The binder, a nanobody, covers a largely helical surface of a DUF86 domain-containing protein from Actinomycetes, where hydrophobic side chains lie among arginines and aspartates beside a loop.

Target: MNDRDERSLREIVRLCDDGARLAGRGHEWYVSDDLNTPGLAAESIIIKIGENVARLSDETTAVSPQVPWSSIKRMRDRLAHHYEATDYDAVWATISIDLPRVRAEIAPLLPESPNG

Starting binder: DVQLVESGGGSVQAGGSLRLSCAASGRTLRWYNMAWFRQAPGKEREFVVAIDSDSGSTSYADSVKGRFTISVDNAKDTVYLQMNSLKPEDTAVYYCAATLLLSDPRTGPAYWGLGTQVTVSS

A model of the two together, with the target as the first chain:
Amino acid sequence: MNDRDERSLREIVRLCDDGARLAGRGHEWYVSDDLNTPGLAAESIIIKIGENVARLSDETTAVSPQVPWSSIKRMRDRLAHHYEATDYDAVWATISIDLPRVRAEIAPLLPESPNG
Amino acid sequence: DVQLVESGGGSVQAGGSLRLSCAASGRTLRWYNMAWFRQAPGKEREFVVAIDSDSGSTSYADSVKGRFTISVDNAKDTVYLQMNSLKPEDTAVYYCAATLLLSDPRTGPAYWGLGTQVTVSS
């Protein structure tokens, strides 16, 4: 795994952790804001994850085929284009259900680096 | 939540055709992978077909390939399953299912319809 892929994977893990902190505030909070600030923040996290996935080499993604690499990139594209109303309940499900799974599958790919 | 309602089931003789519909309410189908599953009496629920509602990419179980066609009408938030050349072994309750975009539609549906019965007589 090259240094660029390692940096991208570390960024994906960090963004998944940001999503977990957002989801940790709860669904009631998520839907309560009339400006939809939580939804916009969650979708930005997903878009940035997709950008980092798009940078990964095929060799790196082939190591963990159970991670939905292509689906992550497609969701980024769908969110970024704004051609139809975004389903913010789908966005919530992504950050609260899918991203923890994605994080758990990606983190083992990274070398342990205590202070690296 | 996504609410899914199937319709179009019924009885038909072998070699016949049926068209199933699955209407979604409360949500836009473009944000889900859609699938049909079926469960015959005494068997496990099995995957039939999936479609990515945005790209139109499809995946069919080998047992139905060439006979069944899935389609989506995103304007009506409805998924269709056209079933041709039906066989007695196609007899089952057919379920519409919705899967989150980052989940595998074969193993990870999050939302299920109540099912519609299809019976194929020899």

All structures and outcomes here are computed, not measured. Numbering is sequential along each chain. Each trial mutates the template, the best design so far. Mutated residues are the binder's, and their contact partners are the target's.

## Trial 1

Problem: Leu100 packs against target Ala93, Ile97 and Asp98, and Leu102 against Ser71, Ile72, Thr94 and Asp98. Are Leu100 to Asp and Leu102 to Tyr deleterious to predicted binding?

Solution: Yes, severely, and no reliable pose emerges. Asp98 may repel the new aspartate, or tyrosine may be too bulky.

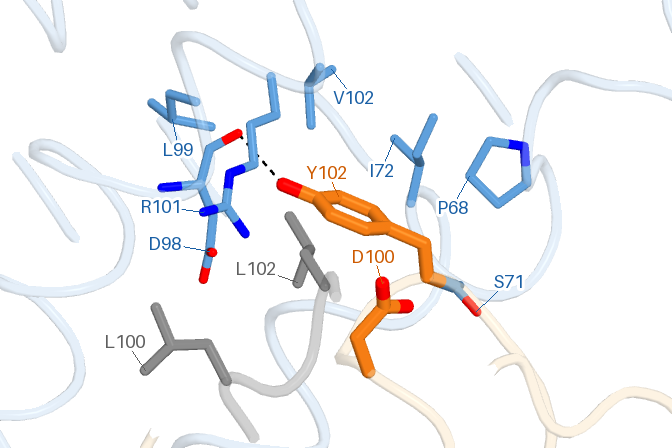
Leu100 to Asp and Leu102 to Tyr (old side chains gray, new orange) near target Ile72 and Asp98 (blue). These views use one predicted model apiece and draw its polar contacts as dashes; a bond that most other predictions lack is treated as absent in the text.

## Trial 2

Problem: Leu101 rests on target Met75 and Arg78, and Leu102 on Ile72. Can Leu101 to His with Leu102 to Ile be regarded as beneficial?

Solution: No, the pair is predicted to be detrimental, and the pose is uncertain. Histidine's polarity or isoleucine's branching may disturb hydrophobic packing.

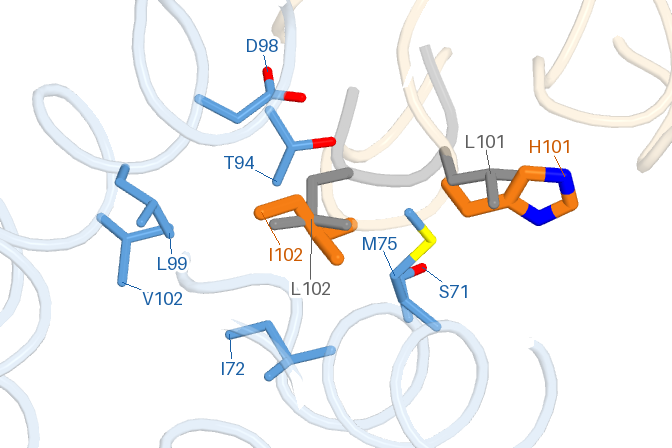
Leu101 to His and Leu102 to Ile near target Ile72 and Met75.

## Trial 3

Problem: Arg27 forms salt bridges with target Asp87 and Asp89, while Trp31 lies against Arg78, Leu79, Thr86 and Asp87. True or false: Arg27 to Tyr with Trp31 to Glu weakens predicted binding.

Solution: True, greatly, with no dependable pose. Losing both a favorable charge and a broad ring is the likely cause.

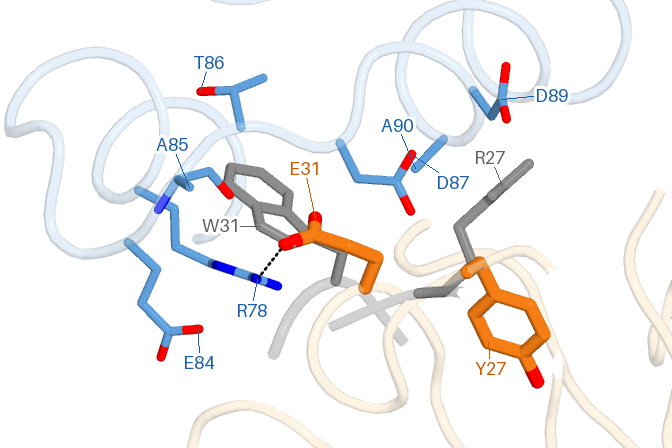
Arg27 to Tyr and Trp31 to Glu near target Arg78, Asp87 and Asp89.

## Trial 4

Problem: Asp54 pairs with target Arg78, and Ser103 hydrogen-bonds to Asp98. Are Asp54 to Ser and Ser103 to Glu deleterious?

Solution: Yes, predicted binding falls sharply and the pose is unresolved. Plausibly, one mutation removes an attraction while the other sets acid against acid.

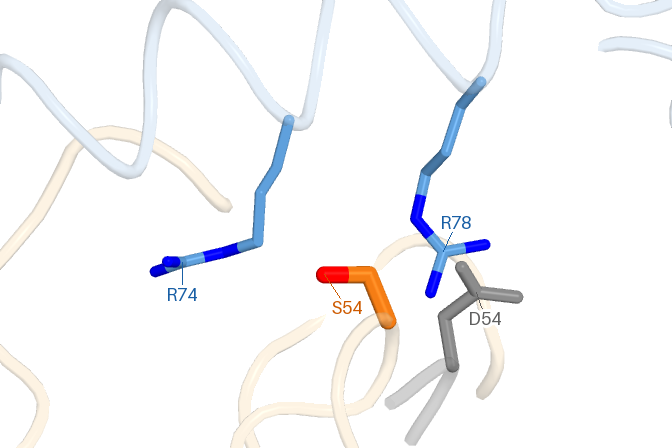
Asp54 to Ser near target Arg74 and Arg78.

## Trial 5

Problem: Arg30 pairs with target Glu84, and Asp52 with Arg74 and Arg78. Do Arg30 to Ile and Asp52 to Glu benefit modelled engagement?

Solution: No, they are inconsequential. Ile30 keeps a backbone hydrogen bond to Arg78 but loses Glu84, and Glu52 pairs only with Arg74. The lost salt bridges seem dispensable.

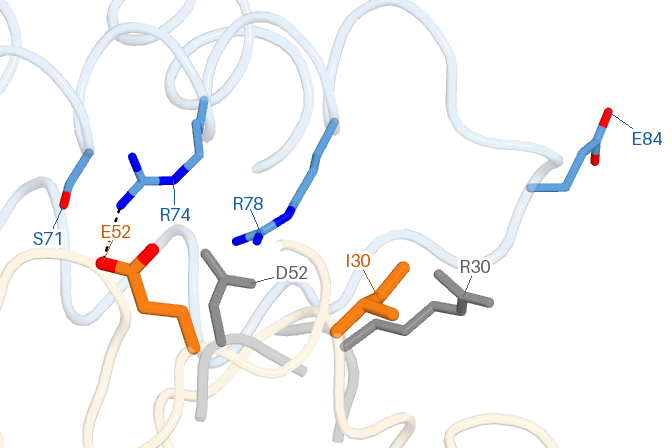
Arg30 to Ile and Asp52 to Glu near target Arg74, Arg78 and Glu84.

## Trial 6

Problem: Trp31 covers target Arg78 and Leu79, and Leu102 meets Ile72. True or false: with Trp31 to Thr and Leu102 to Phe, the binder falls behind the template.

Solution: True, it is predicted to bind far less well and lacks a trustworthy pose. Threonine may cover too little surface, or phenylalanine may not fit.

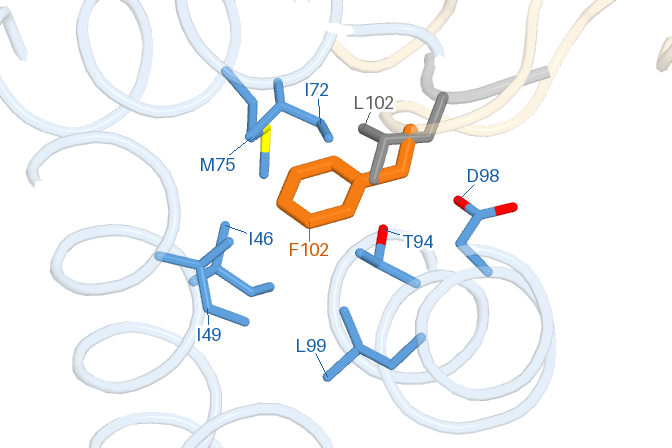
Leu102 to Phe near target Ile72, Met75 and Thr94.

## Trial 7

Problem: Arg30 reaches target Glu84, and Leu100 touches Ala93, Ile97 and Asp98. Are Arg30 to Gly and Leu100 to Thr deleterious?

Solution: No, they are predicted to be highly advantageous, and this becomes the template. Gly30 retains the backbone bond to Arg78, Thr100 hydrogen-bonds to Asp98, and binder Tyr32 gains a bond to the Ala90 backbone. Smaller side chains may let the binder settle closer, though neither mutation is tested alone.

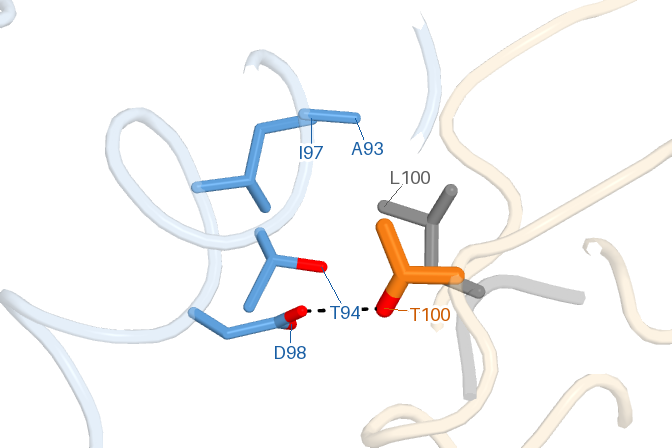
Leu100 to Thr near target Ala93, Ile97 and Asp98.

## Trial 8

Problem: Ser53 only grazes target Arg78, as Tyr111 does Ala93. Can Ser53 to Gly with Tyr111 to Glu be considered beneficial?

Solution: Yes, predicted binding improves, and both are kept. Neither new residue makes steady contact, so the reason is unclear. Elsewhere, binder Thr28 gains a backbone bond to Asp87, while binder Arg27 loses Asp89.

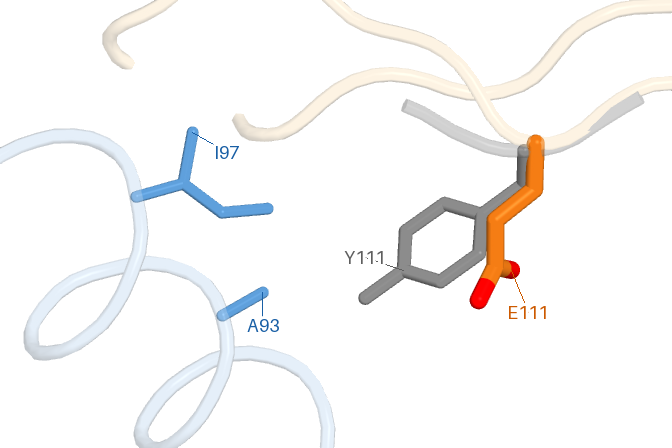
Tyr111 to Glu near target Ala93 and Ile97.

## Trial 9

Problem: Gly30 brushes target Arg78, and Thr100 bonds to Asp98. True or false: Gly30 to Arg with Thr100 to Leu lowers predicted affinity.

Solution: True, by a wide margin. The Glu84 salt bridge and Ile97 packing return, but hydrogen bonds from binder Thr28, Tyr32 and Thr100 disappear. Those bonds may matter more than the regained contacts.

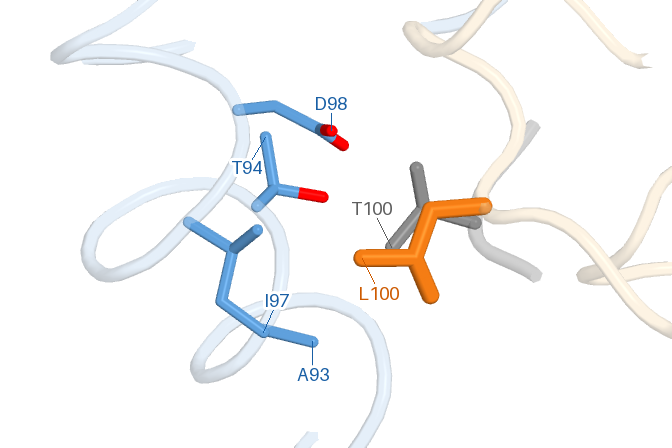
Thr100 to Leu near target Ala93, Ile97 and Asp98.

## Trial 10

Problem: Gly30 skims target Arg78, and Asp52 pairs with Arg74. Are Gly30 to Trp and Asp52 to Trp deleterious?

Solution: No, the prediction is neutral. Trp30 packs against Arg78 and Glu84, while Trp52 finds no steady partner. New packing may offset lost salt bridges, and position 30 apparently has room for bulk.

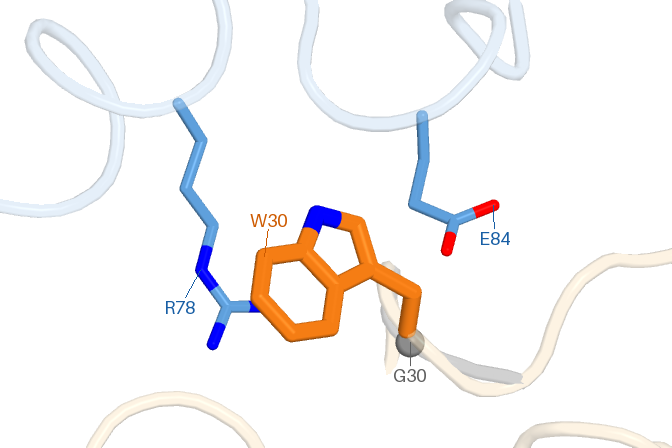
Gly30 to Trp near target Arg78 and Glu84.

## Trial 11

Problem: Thr100 bonds to target Asp98, and Leu102 now nestles among Pro68, Ser71, Ile72, Met75 and Asp98. Are Thr100 to Ala and Leu102 to Lys beneficial?

Solution: No, they are computed to be very detrimental. The binder adopts a different pose, with Ala100 lacking steady contact and Lys102 just reaching Pro65 and Gln66. Alanine has no hydroxyl to offer, and a charge probably suits leucine's site poorly.

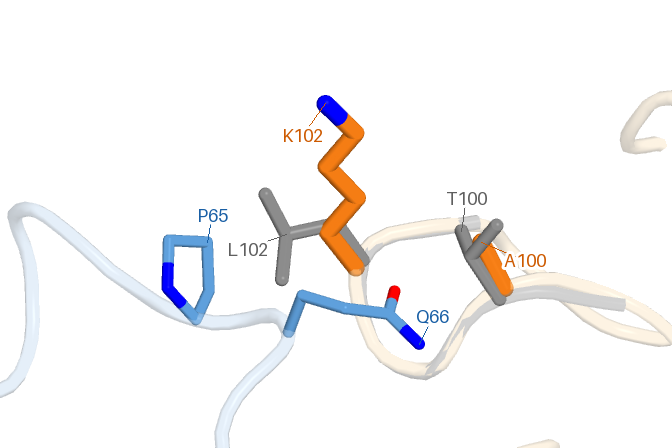
Thr100 to Ala and Leu102 to Lys, designs superimposed, with target Pro65 and Gln66.

## Trial 12

Problem: Gly30 lightly touches target Arg78, as Leu101 does Ser71 and Met75. True or false: Gly30 to Tyr with Leu101 to Ala weakens modelled binding.

Solution: True, considerably. Tyr30 packs against Arg78 and Glu84, Ala101 makes only faint contact, and binder Thr28 and Tyr32 each lose a hydrogen bond. Since trial 10 tolerates Trp30, suspicion leans toward the shortened residue 101.

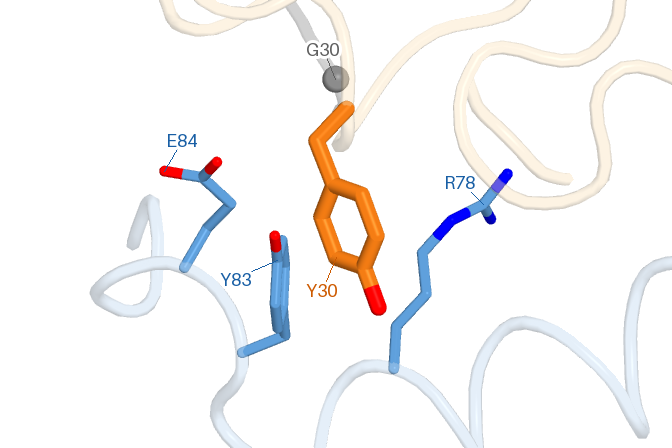
Gly30 to Tyr near target Arg78, Tyr83 and Glu84.

## Trial 13

Problem: Thr28 bonds to target Asp87 through the backbone, and Tyr32 packs and hydrogen-bonds with Asp87 and Ala90. Are Thr28 to Lys and Tyr32 to Trp deleterious?

Solution: No, they are predicted to be advantageous and join the template. Both keep their bonds to Asp87. Lys28 adds packing against Ala85 and Asp87, and Trp32 spreads over Asp89, Ala90 and Ala93. A positive charge and a wider ring plausibly suit this acidic, alanine-rich patch.

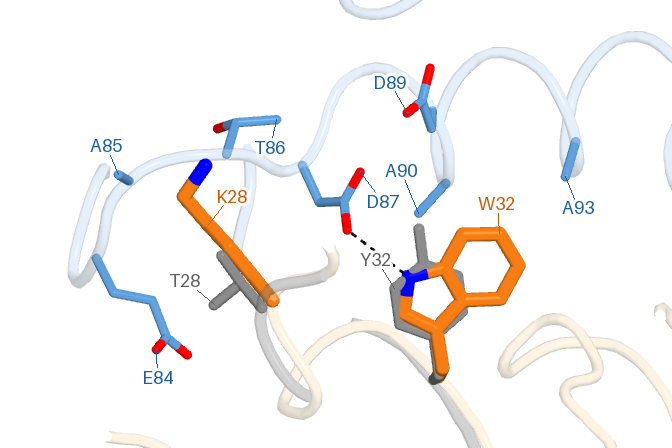
Thr28 to Lys and Tyr32 to Trp near target Ala85, Asp87, Ala90 and Ala93.

## Trial 14

Problem: Thr100 touches target Ala93 and Asp98, while Leu102 contacts Ile72 and Met75. Do Thr100 to Arg and Leu102 to Gln help predicted engagement?

Solution: No, they are strongly detrimental, leaving no credible pose. Arginine may crowd the helix, and glutamine may be too polar.

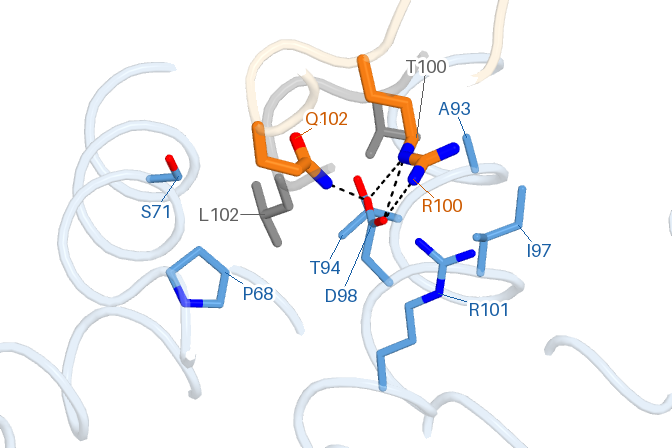
Thr100 to Arg and Leu102 to Gln near target Ser71, Ala93 and Asp98.

## Trial 15

Problem: Gly30 bonds to target Arg78, and Trp32 covers Asp89, Ala90 and Ala93. True or false: with Gly30 to Arg and Trp32 to Tyr, the binder trails the template.

Solution: True, it is expected to bind less well. Arg30 regains Glu84 but sits near the like-charged Arg78, and Tyr32 packs against neither Asp89 nor Ala93. Repulsion, reduced coverage or both could be responsible.

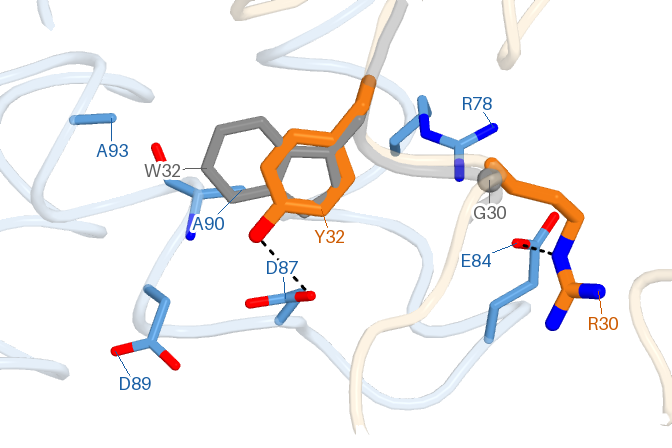
Gly30 to Arg and Trp32 to Tyr near target Arg78, Glu84 and Ala90.

## Trial 16

Problem: Trp32 reaches target Ala93, and Leu102 sits against Ile72 and Met75. Are Trp32 to Tyr and Leu102 to Arg deleterious to predicted binding?

Solution: Yes, heavily. The pose shifts, Tyr32 packs against Asp87 and Ala90, Arg102 only grazes Pro68, and binder Ser103 loses Asp98. Tyr32 accompanies a smaller loss in trial 15, which suggests Arg102 does much of the damage.

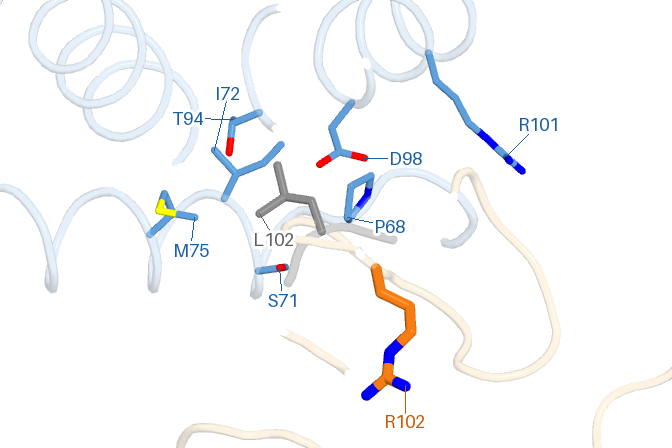
Leu102 to Arg near target Pro68, Ile72 and Met75.

## Trial 17

Problem: Trp31 and Trp32 span the target from Arg78 to Ala93, hydrogen-bonding to the Ala85 backbone and Asp87, respectively. Can Trp31 to Ile with Trp32 to Leu be regarded as beneficial?

Solution: No, predicted binding is far poorer, with no convincing pose. Aliphatic side chains probably cannot replace the rings' breadth and hydrogen bonding.

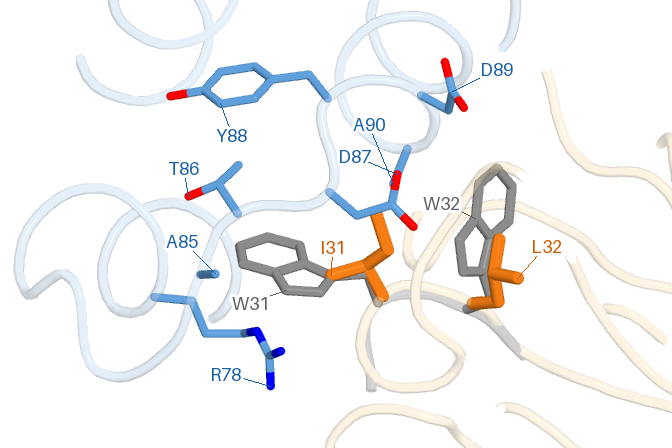
Trp31 to Ile and Trp32 to Leu, overlaid on the template's pose, near target Arg78, Asp87 and Ala90.

## Trial 18

Problem: Thr100 and Leu102 both touch target Asp98. True or false: Thr100 to Ala with Leu102 to Glu reduces predicted affinity.

Solution: True, drastically, and the pose is undetermined. The likely costs are a lost hydrogen bond and an acid placed beside Asp98.

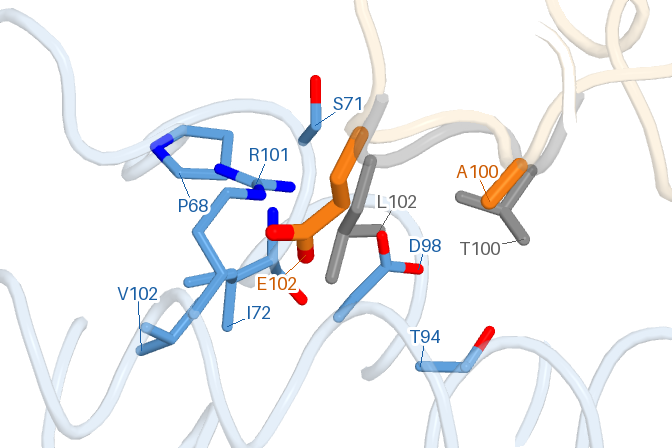
Thr100 to Ala and Leu102 to Glu, overlaid on the template's pose, near target Ile72 and Asp98.

## What the target wants

The best design comes from trial 13 and carries Lys28, Gly30, Trp32, Gly53, Thr100 and Glu111. It is predicted to bind far better than the starting binder, with a confidently modelled interface.

Final binder: DVQLVESGGGSVQAGGSLRLSCAASGRKLGWWNMAWFRQAPGKEREFVVAIDGDSGSTSYADSVKGRFTISVDNAKDTVYLQMNSLKPEDTAVYYCAATTLLSDPRTGPAEWGLGTQVTVSS

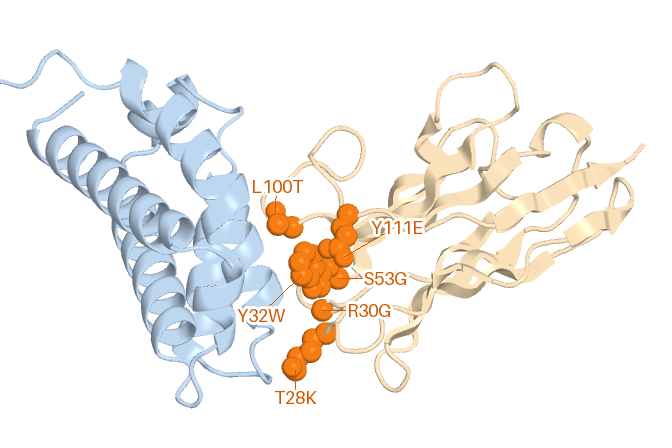
The final complex, target pale blue and binder pale orange, with side chains that differ from the start as orange spheres.

Because mutations come in pairs, individual preferences are inferences. In CDR1, the predictions favor tryptophans at 31 and 32, covering target Arg78, Leu79 and the Ala85 to Ala93 stretch, with Lys28 beside Asp87. Position 30 bonds to Arg78 through its backbone and accepts varied sizes, although restoring arginine accompanies a loss both times.

In CDR2, the favored design keeps Asp54 against target Arg74 and Arg78, while position 52 is forgiving. In CDR3, the predictions favor small hydroxyl side chains, Thr100 and Ser103, for Asp98, and leucines at 101 and 102 for the hydrophobic surface around Ile72 and Met75. They argue against acids near Asp98, shrinking Trp31 and replacing Leu102, since every design that does any of these fares worse.